User: The target is a DMP19 family protein from Asticcacaulis, possibly a single domain of it, and the binder is a 65-residue minibinder.

Target sequence: MTGYWRLIEPYWENVSIYDGYDVFRKAFDTLPESSQHLFAAHWAQSEIYNGGFDQFFDNSTGVLALEAIERFKALGMPKIAALLKHSVDRLGETYPHDREERQEKLESLSEGFEDGLFFDLIDTEAGGLKIAADLYASKVLN

Starting binder: MKVSDEEFEKLYDEIIKNIDNSKELFPLQFEVVSLISETDDKEDREILTSFLNIIKQLMEEKHKQ

A model of the two together, with the target as the first chain:
């Protein structure tokens, strides 16, 4: 396994996205900043590829949402960060970190999310996340 | 880029081999996500997305154990 995986691999078992925001927050804050960028961006890509913004917010992965916004910016992907922020803002003035509260907000929405724009940006902005992340990781590891 | 039938078979076999081993599931998740990002073919991306869904479900199930 190569590229930016090398900055995620030492930490992925230590950071649970499954046990609520407080558990996630505490563990995530212990990561090196470079690994924080890549962990959050990778999980957002993985979940949204699989089931769109609805799945990302509906599942435990939603604890990553605010971090993913900042981490895409740090990786040189401000357009997808702005799309993610727009999507987050639809869930209220304060983002619901609690999964059940988040699911209730989702049920109240009458329109879907811009999944298609995400699919385009995640593959093309800065050459796509894999290219941007691999380039970032190569600088960190050298 | 297209994914060969042999590559799909290897990925599926690796997922099944590690059905009870979450330590090996996250590297597979990473590999599948990377393949999706590199693949232009719509059918290949749909198959890879289904593999991704299986991996993600297994990872969550193993965490609860």
């Amino acid at each position: 396994m190569t590229g930016y995986w090398r900055l995620i691999e030492p930490y992925w078992e230590n950071v649970s996205i499954y046990d609520g925001y407080d558990v996630f927050r505490k563990a995530f804050d212990t990561l090196p900043e470079s690994s924080q960028h890549l962990f959050a961006a990778h999980w957002a890509q993985s979940e949204i590829y699989n089931g769109g913004f609805d799945q990302f917010f509906d599942n435990s992965t939603g604890v990553l949402a605010l971090e993913a916004i900042e981490r895409f910016k740090a990786l040189g992907m401000p357009k997808i960060a702005a799309l993610l922020k727009h999507s987050v803002d639809r869930l209220g003035e304060t983002y619901p970190h609690d999964r059940e509260e988040r699911q209730e907000k989702l049920e109240s929405l009458s329109e879907g999310f811009e999944d298609g724009l995400f699919f385009d940006l995640i593959d093309t902005e800065a050459g796509g996340l894999k290219i941007a992340a691999d380039l970032y990781a190569s600088k960190v590891l050298n | 880029m297209k994914v060969s039938d042999e590559e799909f078979e290897k990925l599926y076999d690796e997922i099944i081999k590690n059905i009870d081993n979450s330590k090996e599931l996250f590297p597979l998740q990473f590999e599948v996500v990377s393949l999706i990002s590199e693949t232009d073919d719509k059918e290949d991306r749909e198959i890879l997305t289904s593999f991704l869904n299986i991996i993600k479900q297994l990872m969550e199930e193993k965490h609860k154990q």

What is the site like?

Model: Every structure and outcome here is a model prediction, so experiments might show something different. The site is mostly helical. It mixes the target's aromatic Trp5, Trp12, His42, Trp43 and Tyr49 with its polar Ser46 and Asn50 and its charged Glu13, Glu47, Asp123 and Lys130. The binder meets it with its second and third helices.

User: How does F26G+K56L change affinity for the target?

Model: It probably raises it. The binder's Lys56, in the third helix, forms a salt bridge with target Glu47. Leucine gives that up but lies against target Trp43 and Asn50, and a nonpolar chain may suit the tryptophan. In the second helix, binder Phe26 nestles among the target's aromatics, whereas glycine only grazes Trp5 and Trp12. The contacts don't explain why that loss is tolerated, and neither swap can take sole credit. This candidate becomes the working design.

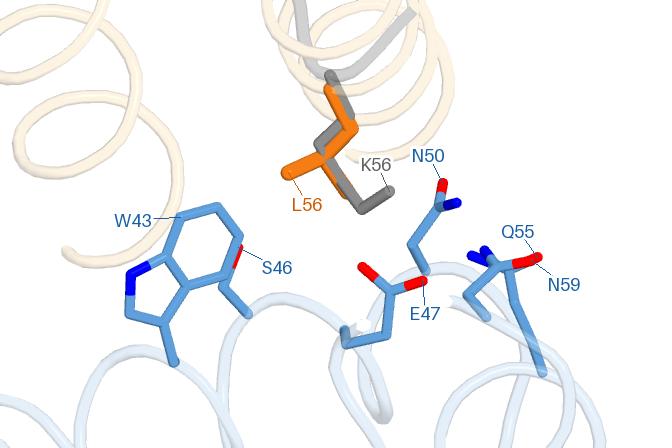
K56L is shown near target Trp43, Glu47 and Asn50, with the old side chain gray, the new one orange and target residues blue. Dashes in these pictures mark polar contacts in a single prediction; the text goes by what most predictions agree on, which may be fewer bonds.

User: Is S22N+G26S+S37E expected to enhance or reduce affinity?

Model: It is expected to reduce it sharply. The binder's Ser22, Gly26 and Ser37, all in the second helix, only brush the target beforehand. Afterward the binder cannot be placed reliably, so there are no new contacts to interpret. Each swap adds bulk, making crowding one possible cause. The working design stays.

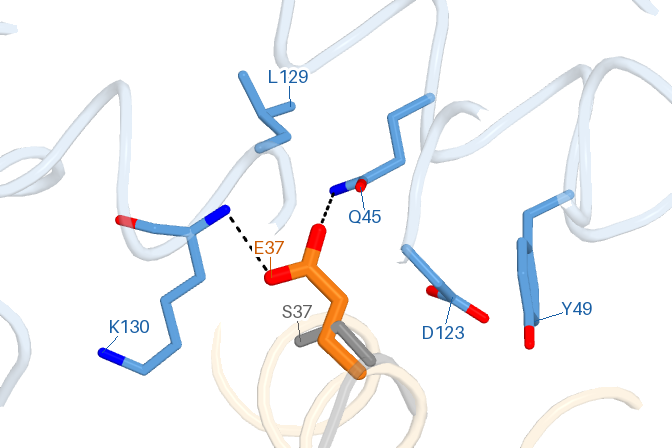
S37E is shown with target Gln45, Tyr49, Asp123 and Lys130.

User: Does the P27M+T49V candidate bind more tightly than the working design?

Model: Yes, it is predicted to, and both swaps are carried forward. Binder Pro27 rests on target Met1 and Trp5, and methionine keeps the Trp5 contact. Binder position 49 only skims target Tyr49 and Asn50 as either threonine or valine. The contacts show no clear cause, though replacing proline may steady the second helix.

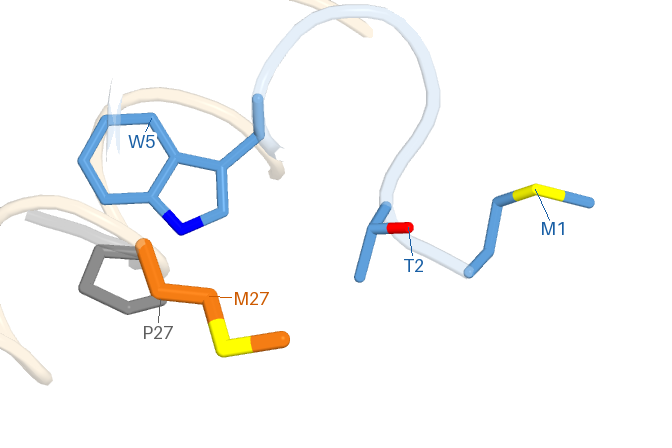
P27M is shown beside target Met1, Thr2 and Trp5.

User: Claim: D20G+E43K makes a better binder than the working design. Agree or disagree?

Model: Disagree; predicted binding is about equal. Neither binder position 20, in a loop, nor 43, in the third helix, holds a lasting target contact before or after. Binder Lys23 loses touch with target Glu13 at no evident cost. The swaps are not kept.

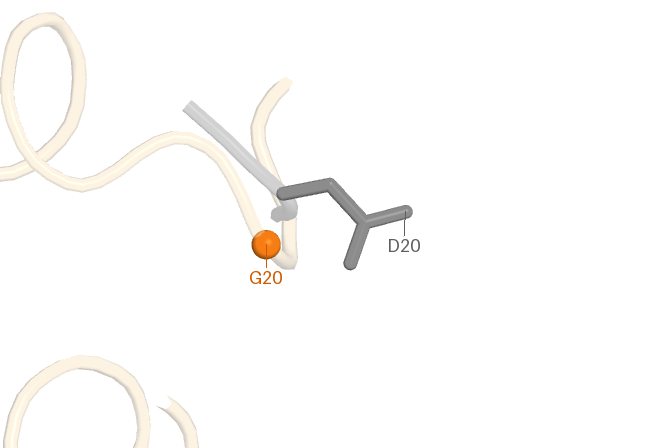
D20G is shown, with no target residue close enough to draw.

User: What does E38Y+L52N do to affinity?

Model: It probably lowers it, so the working design stands. Binder Leu52 lies against target Ser46 and Asn50, while asparagine hydrogen-bonds to that serine's side chain and backbone. Those bonds may not repay the cost of taking an amide out of water. Binder Gln29 also leaves target Trp12 and Trp43, bonding to His42 instead. Binder position 38 touches target Lys130 either way, but losing its negative charge could contribute too.

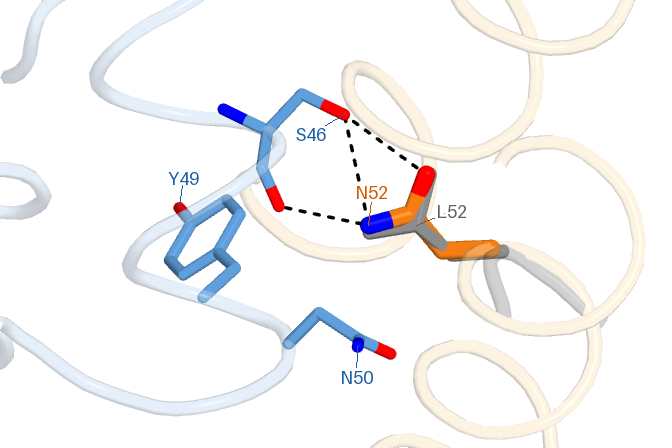
L52N is shown with target Ser46, Tyr49 and Asn50.

User: Should K23S+G26L be affinity-enhancing or affinity-reducing?

Model: It is expected to be reducing, and is set aside. Binder Lys23 lies along target Glu9 and Glu13; serine hydrogen-bonds to Glu13 but offers these acids no positive charge. Binder Leu26 reaches target Trp12 and Glu13 where glycine makes little contact, yet binder Met27 and Gln29 come away from the target's tryptophans. The added bulk may disturb how its neighbours sit.

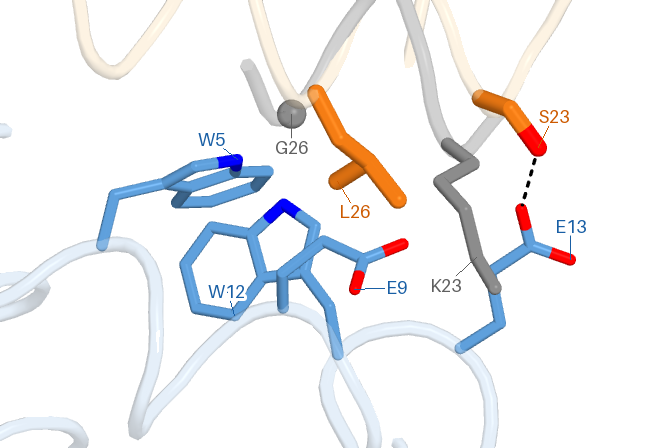
K23S+G26L is shown with target Trp5, Glu9, Trp12 and Glu13.

User: Does Q29N+R45K+I55V give tighter binding than the working design?

Model: Yes, modelled binding is tighter, and this becomes the working design. Binder Gln29 leans on target Trp12 and Trp43 and hydrogen-bonds to Ser46. The shorter asparagine bonds to both target His42 and Ser46, suggesting that its reach suits this polar pair. Binder Lys45 preserves arginine's salt bridge to target Asp123, and binder position 55 stays off the interface. Binder Leu52 also gains contact with target Tyr49. The individual contributions cannot be separated.

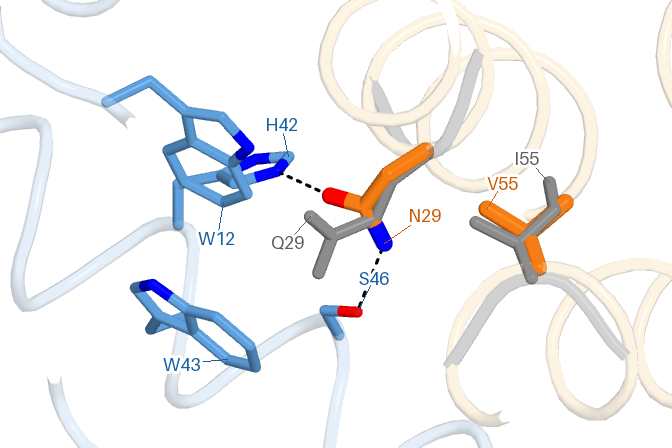
Q29N+I55V is shown with target Trp12, His42, Trp43 and Ser46.

User: Claim: K10E+K42P improves on the working design. Agree or disagree?

Model: Disagree; computed binding is much the same, and neither swap is adopted. Binder positions 10 and 42, in the first and third helices, have no stable contact with the target in either form.

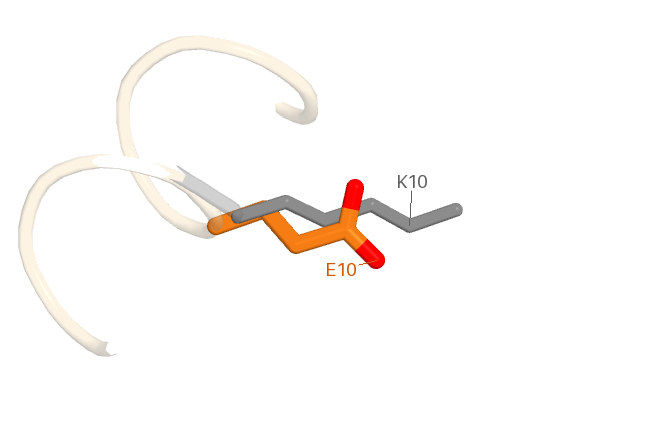
K10E is shown, with no target residue within drawing range.

User: How does E7K+K17A+K42P affect affinity?

Model: It probably leaves it unchanged. Binder positions 7 and 17 in the first helix, like 42, stay clear of the target, which may be why their charge matters little. The working design stays.

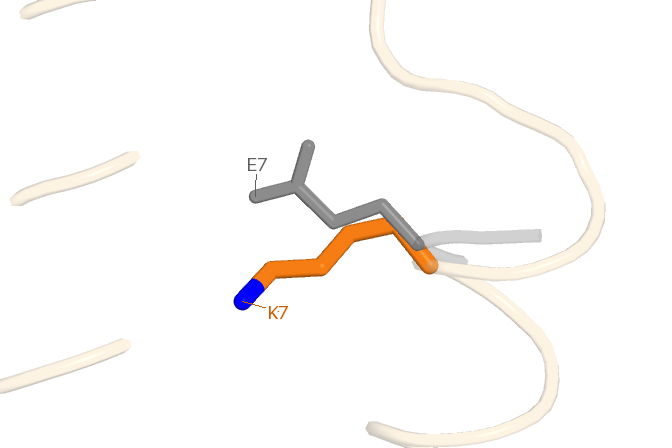
E7K is shown without any nearby target residue.

User: Is S34D+L56Y expected to strengthen or weaken binding?

Model: It is expected to weaken it greatly, and is dropped. Binder Asp34 adds a salt bridge to target Lys130, which serine merely touches. Binder Tyr56 keeps leucine's contacts and adds hydrogen bonds to target Ser46 and the Glu47 backbone. However, binder Asn53 loses its hydrogen bond to target Asn50, and binder Leu52 leaves target Tyr49. The large ring may displace the third helix, so that new bonds come at the expense of existing ones.

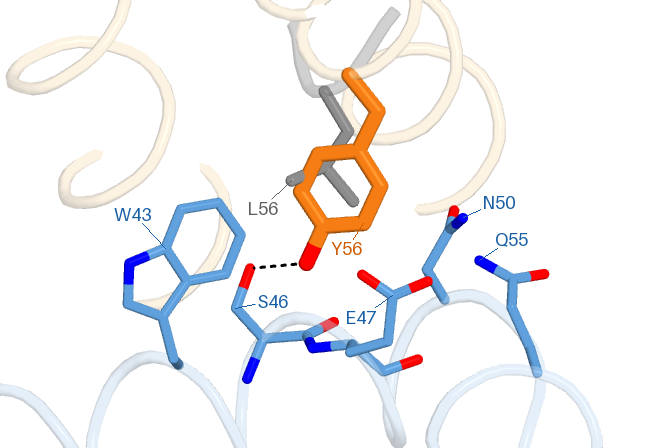
L56Y is shown among target Trp43, Ser46, Glu47 and Asn50.

User: Does the F30G+S37T candidate hold the target more tightly than the working design?

Model: No; predicted binding is far weaker, and it is discarded. Binder Phe30 fits against target Tyr4, Trp5 and His42, an aromatic patch that glycine has no side chain to fill. Binder Asn29 and Val33 lose their hold on target His42 as well. Binder Thr37 sits more firmly on target Tyr49 and Asp123 than serine does. The missing ring is a plausible cause, though threonine may share the blame.

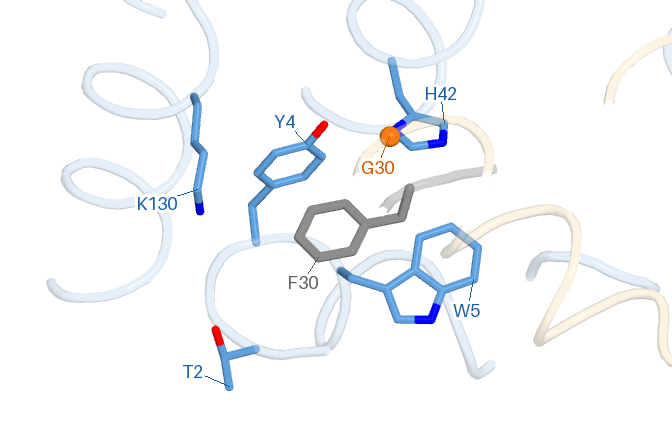
F30G is shown with target Tyr4, Trp5 and His42.

User: Claim: the D5K+K42P+I54M candidate is a better binder. Agree or disagree?

Model: Disagree; it is modelled as about equal, so nothing is carried forward. Binder position 5 in the first helix, and 42 and 54 in the third, make no persistent target contact with old or new side chains.

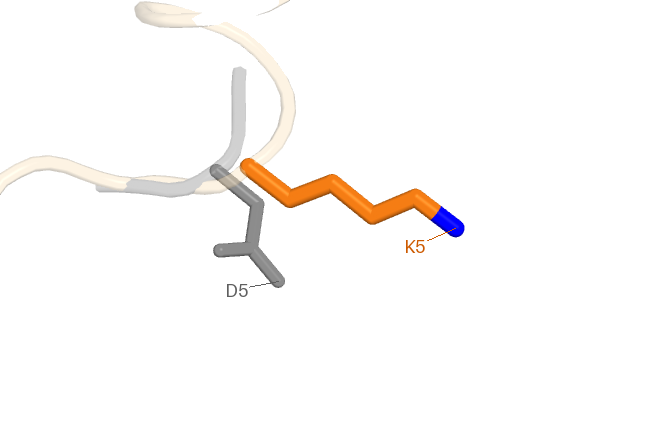
D5K is shown, with the target too distant to draw.

User: How does G26V+N29Q+V33Q change affinity?

Model: It probably lowers it a great deal. Binder Val33 sits among target His42, Gln45, Ser46 and Tyr49, while glutamine engages only Ser46, suggesting that a long polar chain fits poorly. Binder Gln29 still touches target His42 but lacks asparagine's hydrogen bond to it. Binder Val26 presses on target Trp5 and Trp12, which glycine only grazes. Any of these swaps could contribute, and none is kept.

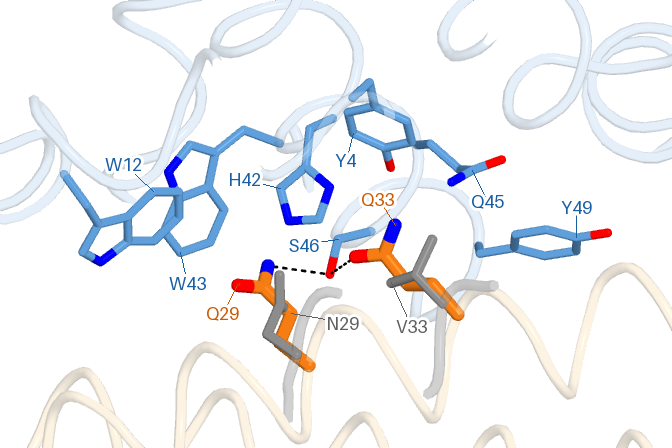
N29Q+V33Q is shown with target His42, Gln45, Ser46 and Tyr49.

User: Is K2E+D44A likely to enhance affinity or reduce it?

Model: It is expected to do neither. Binder position 2, in the opening loop, and 44, in the third helix, do not engage the target before or after. The working design is unchanged.

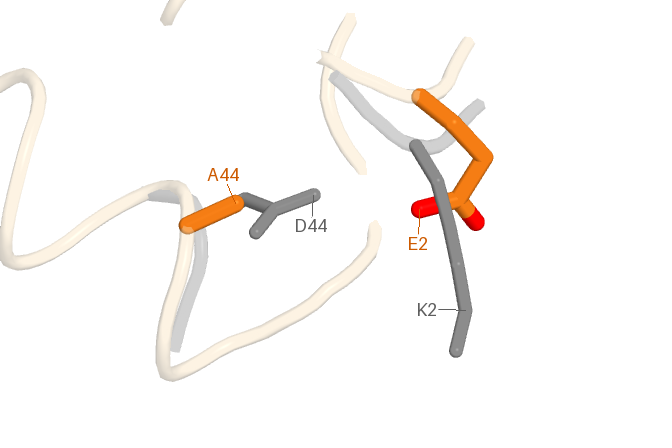
K2E+D44A is shown, with no target residue near enough to appear.

User: Does the N21D+T39V candidate bind more tightly than the working design?

Model: No, computed binding is essentially unchanged, and the swaps are left behind. Both lie in binder loops, where neither the original polar residues nor their acidic and nonpolar replacements settle against the target.

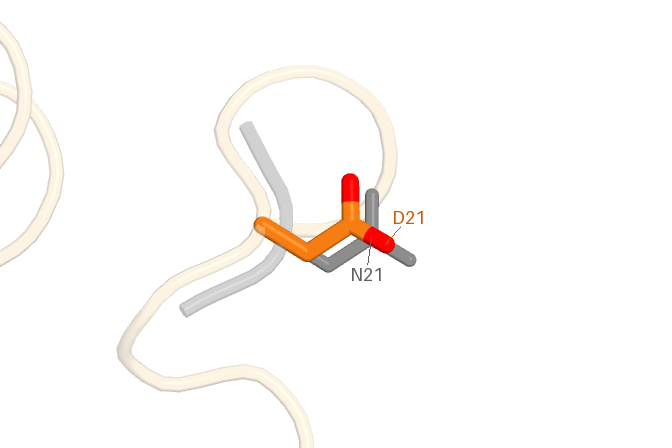
N21D is shown with no target residue in range.

User: Claim: S22K+S37I gives a better binder. Agree or disagree?

Model: Disagree; it is predicted to bind far worse, so the working design stands. Binder Lys22 makes fuller contact with target Glu13 than serine does, while binder Ile37, like serine, only skims the target around Tyr49, Asp123 and Lys130. Yet binder Val33 parts from target Tyr49, binder Glu38 from target Lys130, and binder Lys45 loses its salt bridge to target Asp123. These losses cluster around position 37, hinting that a larger residue there unsettles the fit.

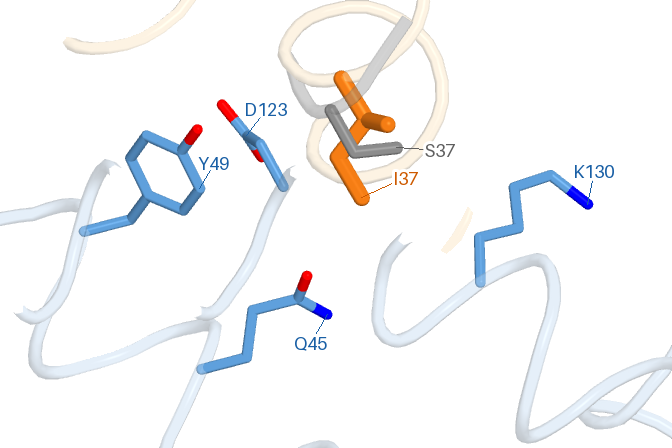
S37I is shown with target Gln45, Tyr49, Asp123 and Lys130.

User: What effect does V33M+M59E have on affinity?

Model: It probably lowers it steeply, and is not adopted. Binder Met59, in the third helix, covers target Trp12 and Trp43. Glutamate trades that for a hydrogen bond to Trp12, putting a charge on a surface that likely prefers a greasy partner. Binder Met33 touches the same target residues as valine, but its length might also interfere, since binder Leu52 loses target Tyr49.

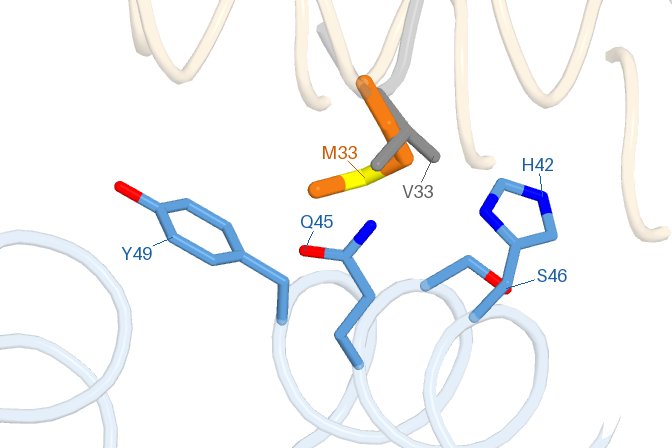
V33M is shown among target His42, Gln45, Ser46 and Tyr49.

User: Is K2E+F8L expected to be affinity-enhancing or affinity-reducing?

Model: It is expected to be neither, and the working design stays. Reversing the charge at binder position 2 and shrinking Phe8 in its first helix changes residues that have no lasting target contact either way.

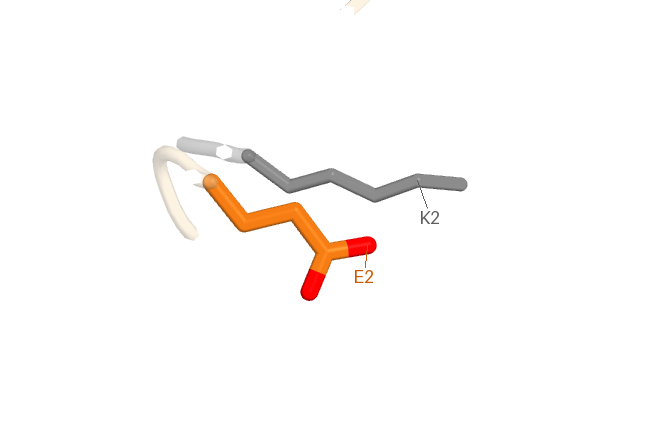
K2E is shown, with no target residue close by.

User: Which design is best overall?

Model: The one carrying F26G+P27M+Q29N+R45K+T49V+I55V+K56L. It is predicted to bind far better than the starting binder, and its interface is modelled with confidence.

Final binder: MKVSDEEFEKLYDEIIKNIDNSKELGMLNFEVVSLISETDDKEDKEILVSFLNIVLQLMEEKHKQ

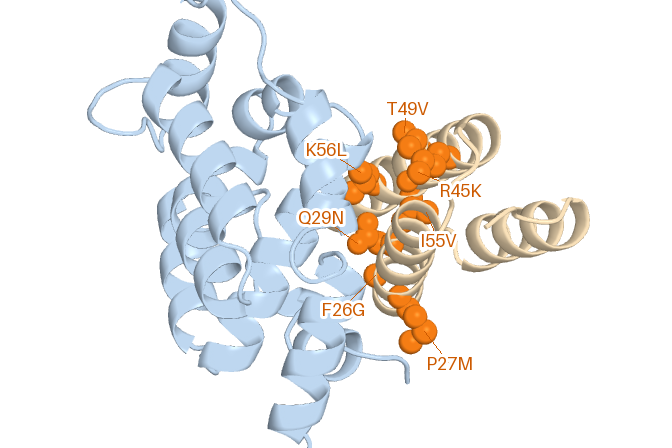
The whole final complex is shown with the target pale blue, the binder pale orange and side chains that differ from the start as orange spheres.

User: What does this target want from a binder?

Model: The swaps come in groups, so preferences at single positions are inferences. The predictions favor a nonpolar core on the binder's second and third helices: Phe30 against target Tyr4, Trp5 and His42, compact Val33 between target His42 and Tyr49, Leu52 by target Tyr49 and Asn50, and Met27, Leu56 and Met59 on the target's tryptophans.

They also favor well-placed polar groups on the binder: the short amide of Asn29 for target His42 and Ser46, Asn53 for target Asn50, and positive charges at 23 and 45 for target Glu9 and Asp123.

They favor keeping binder Gly26 and Ser37 small, as every candidate enlarging either fares worse. They disfavor candidates that remove the ring at 30, lengthen 33, put tyrosine at 56, or make 52 or 59 polar, even when new hydrogen bonds form. Swaps away from the interface, in the first helix and loops, leave predicted binding about the same.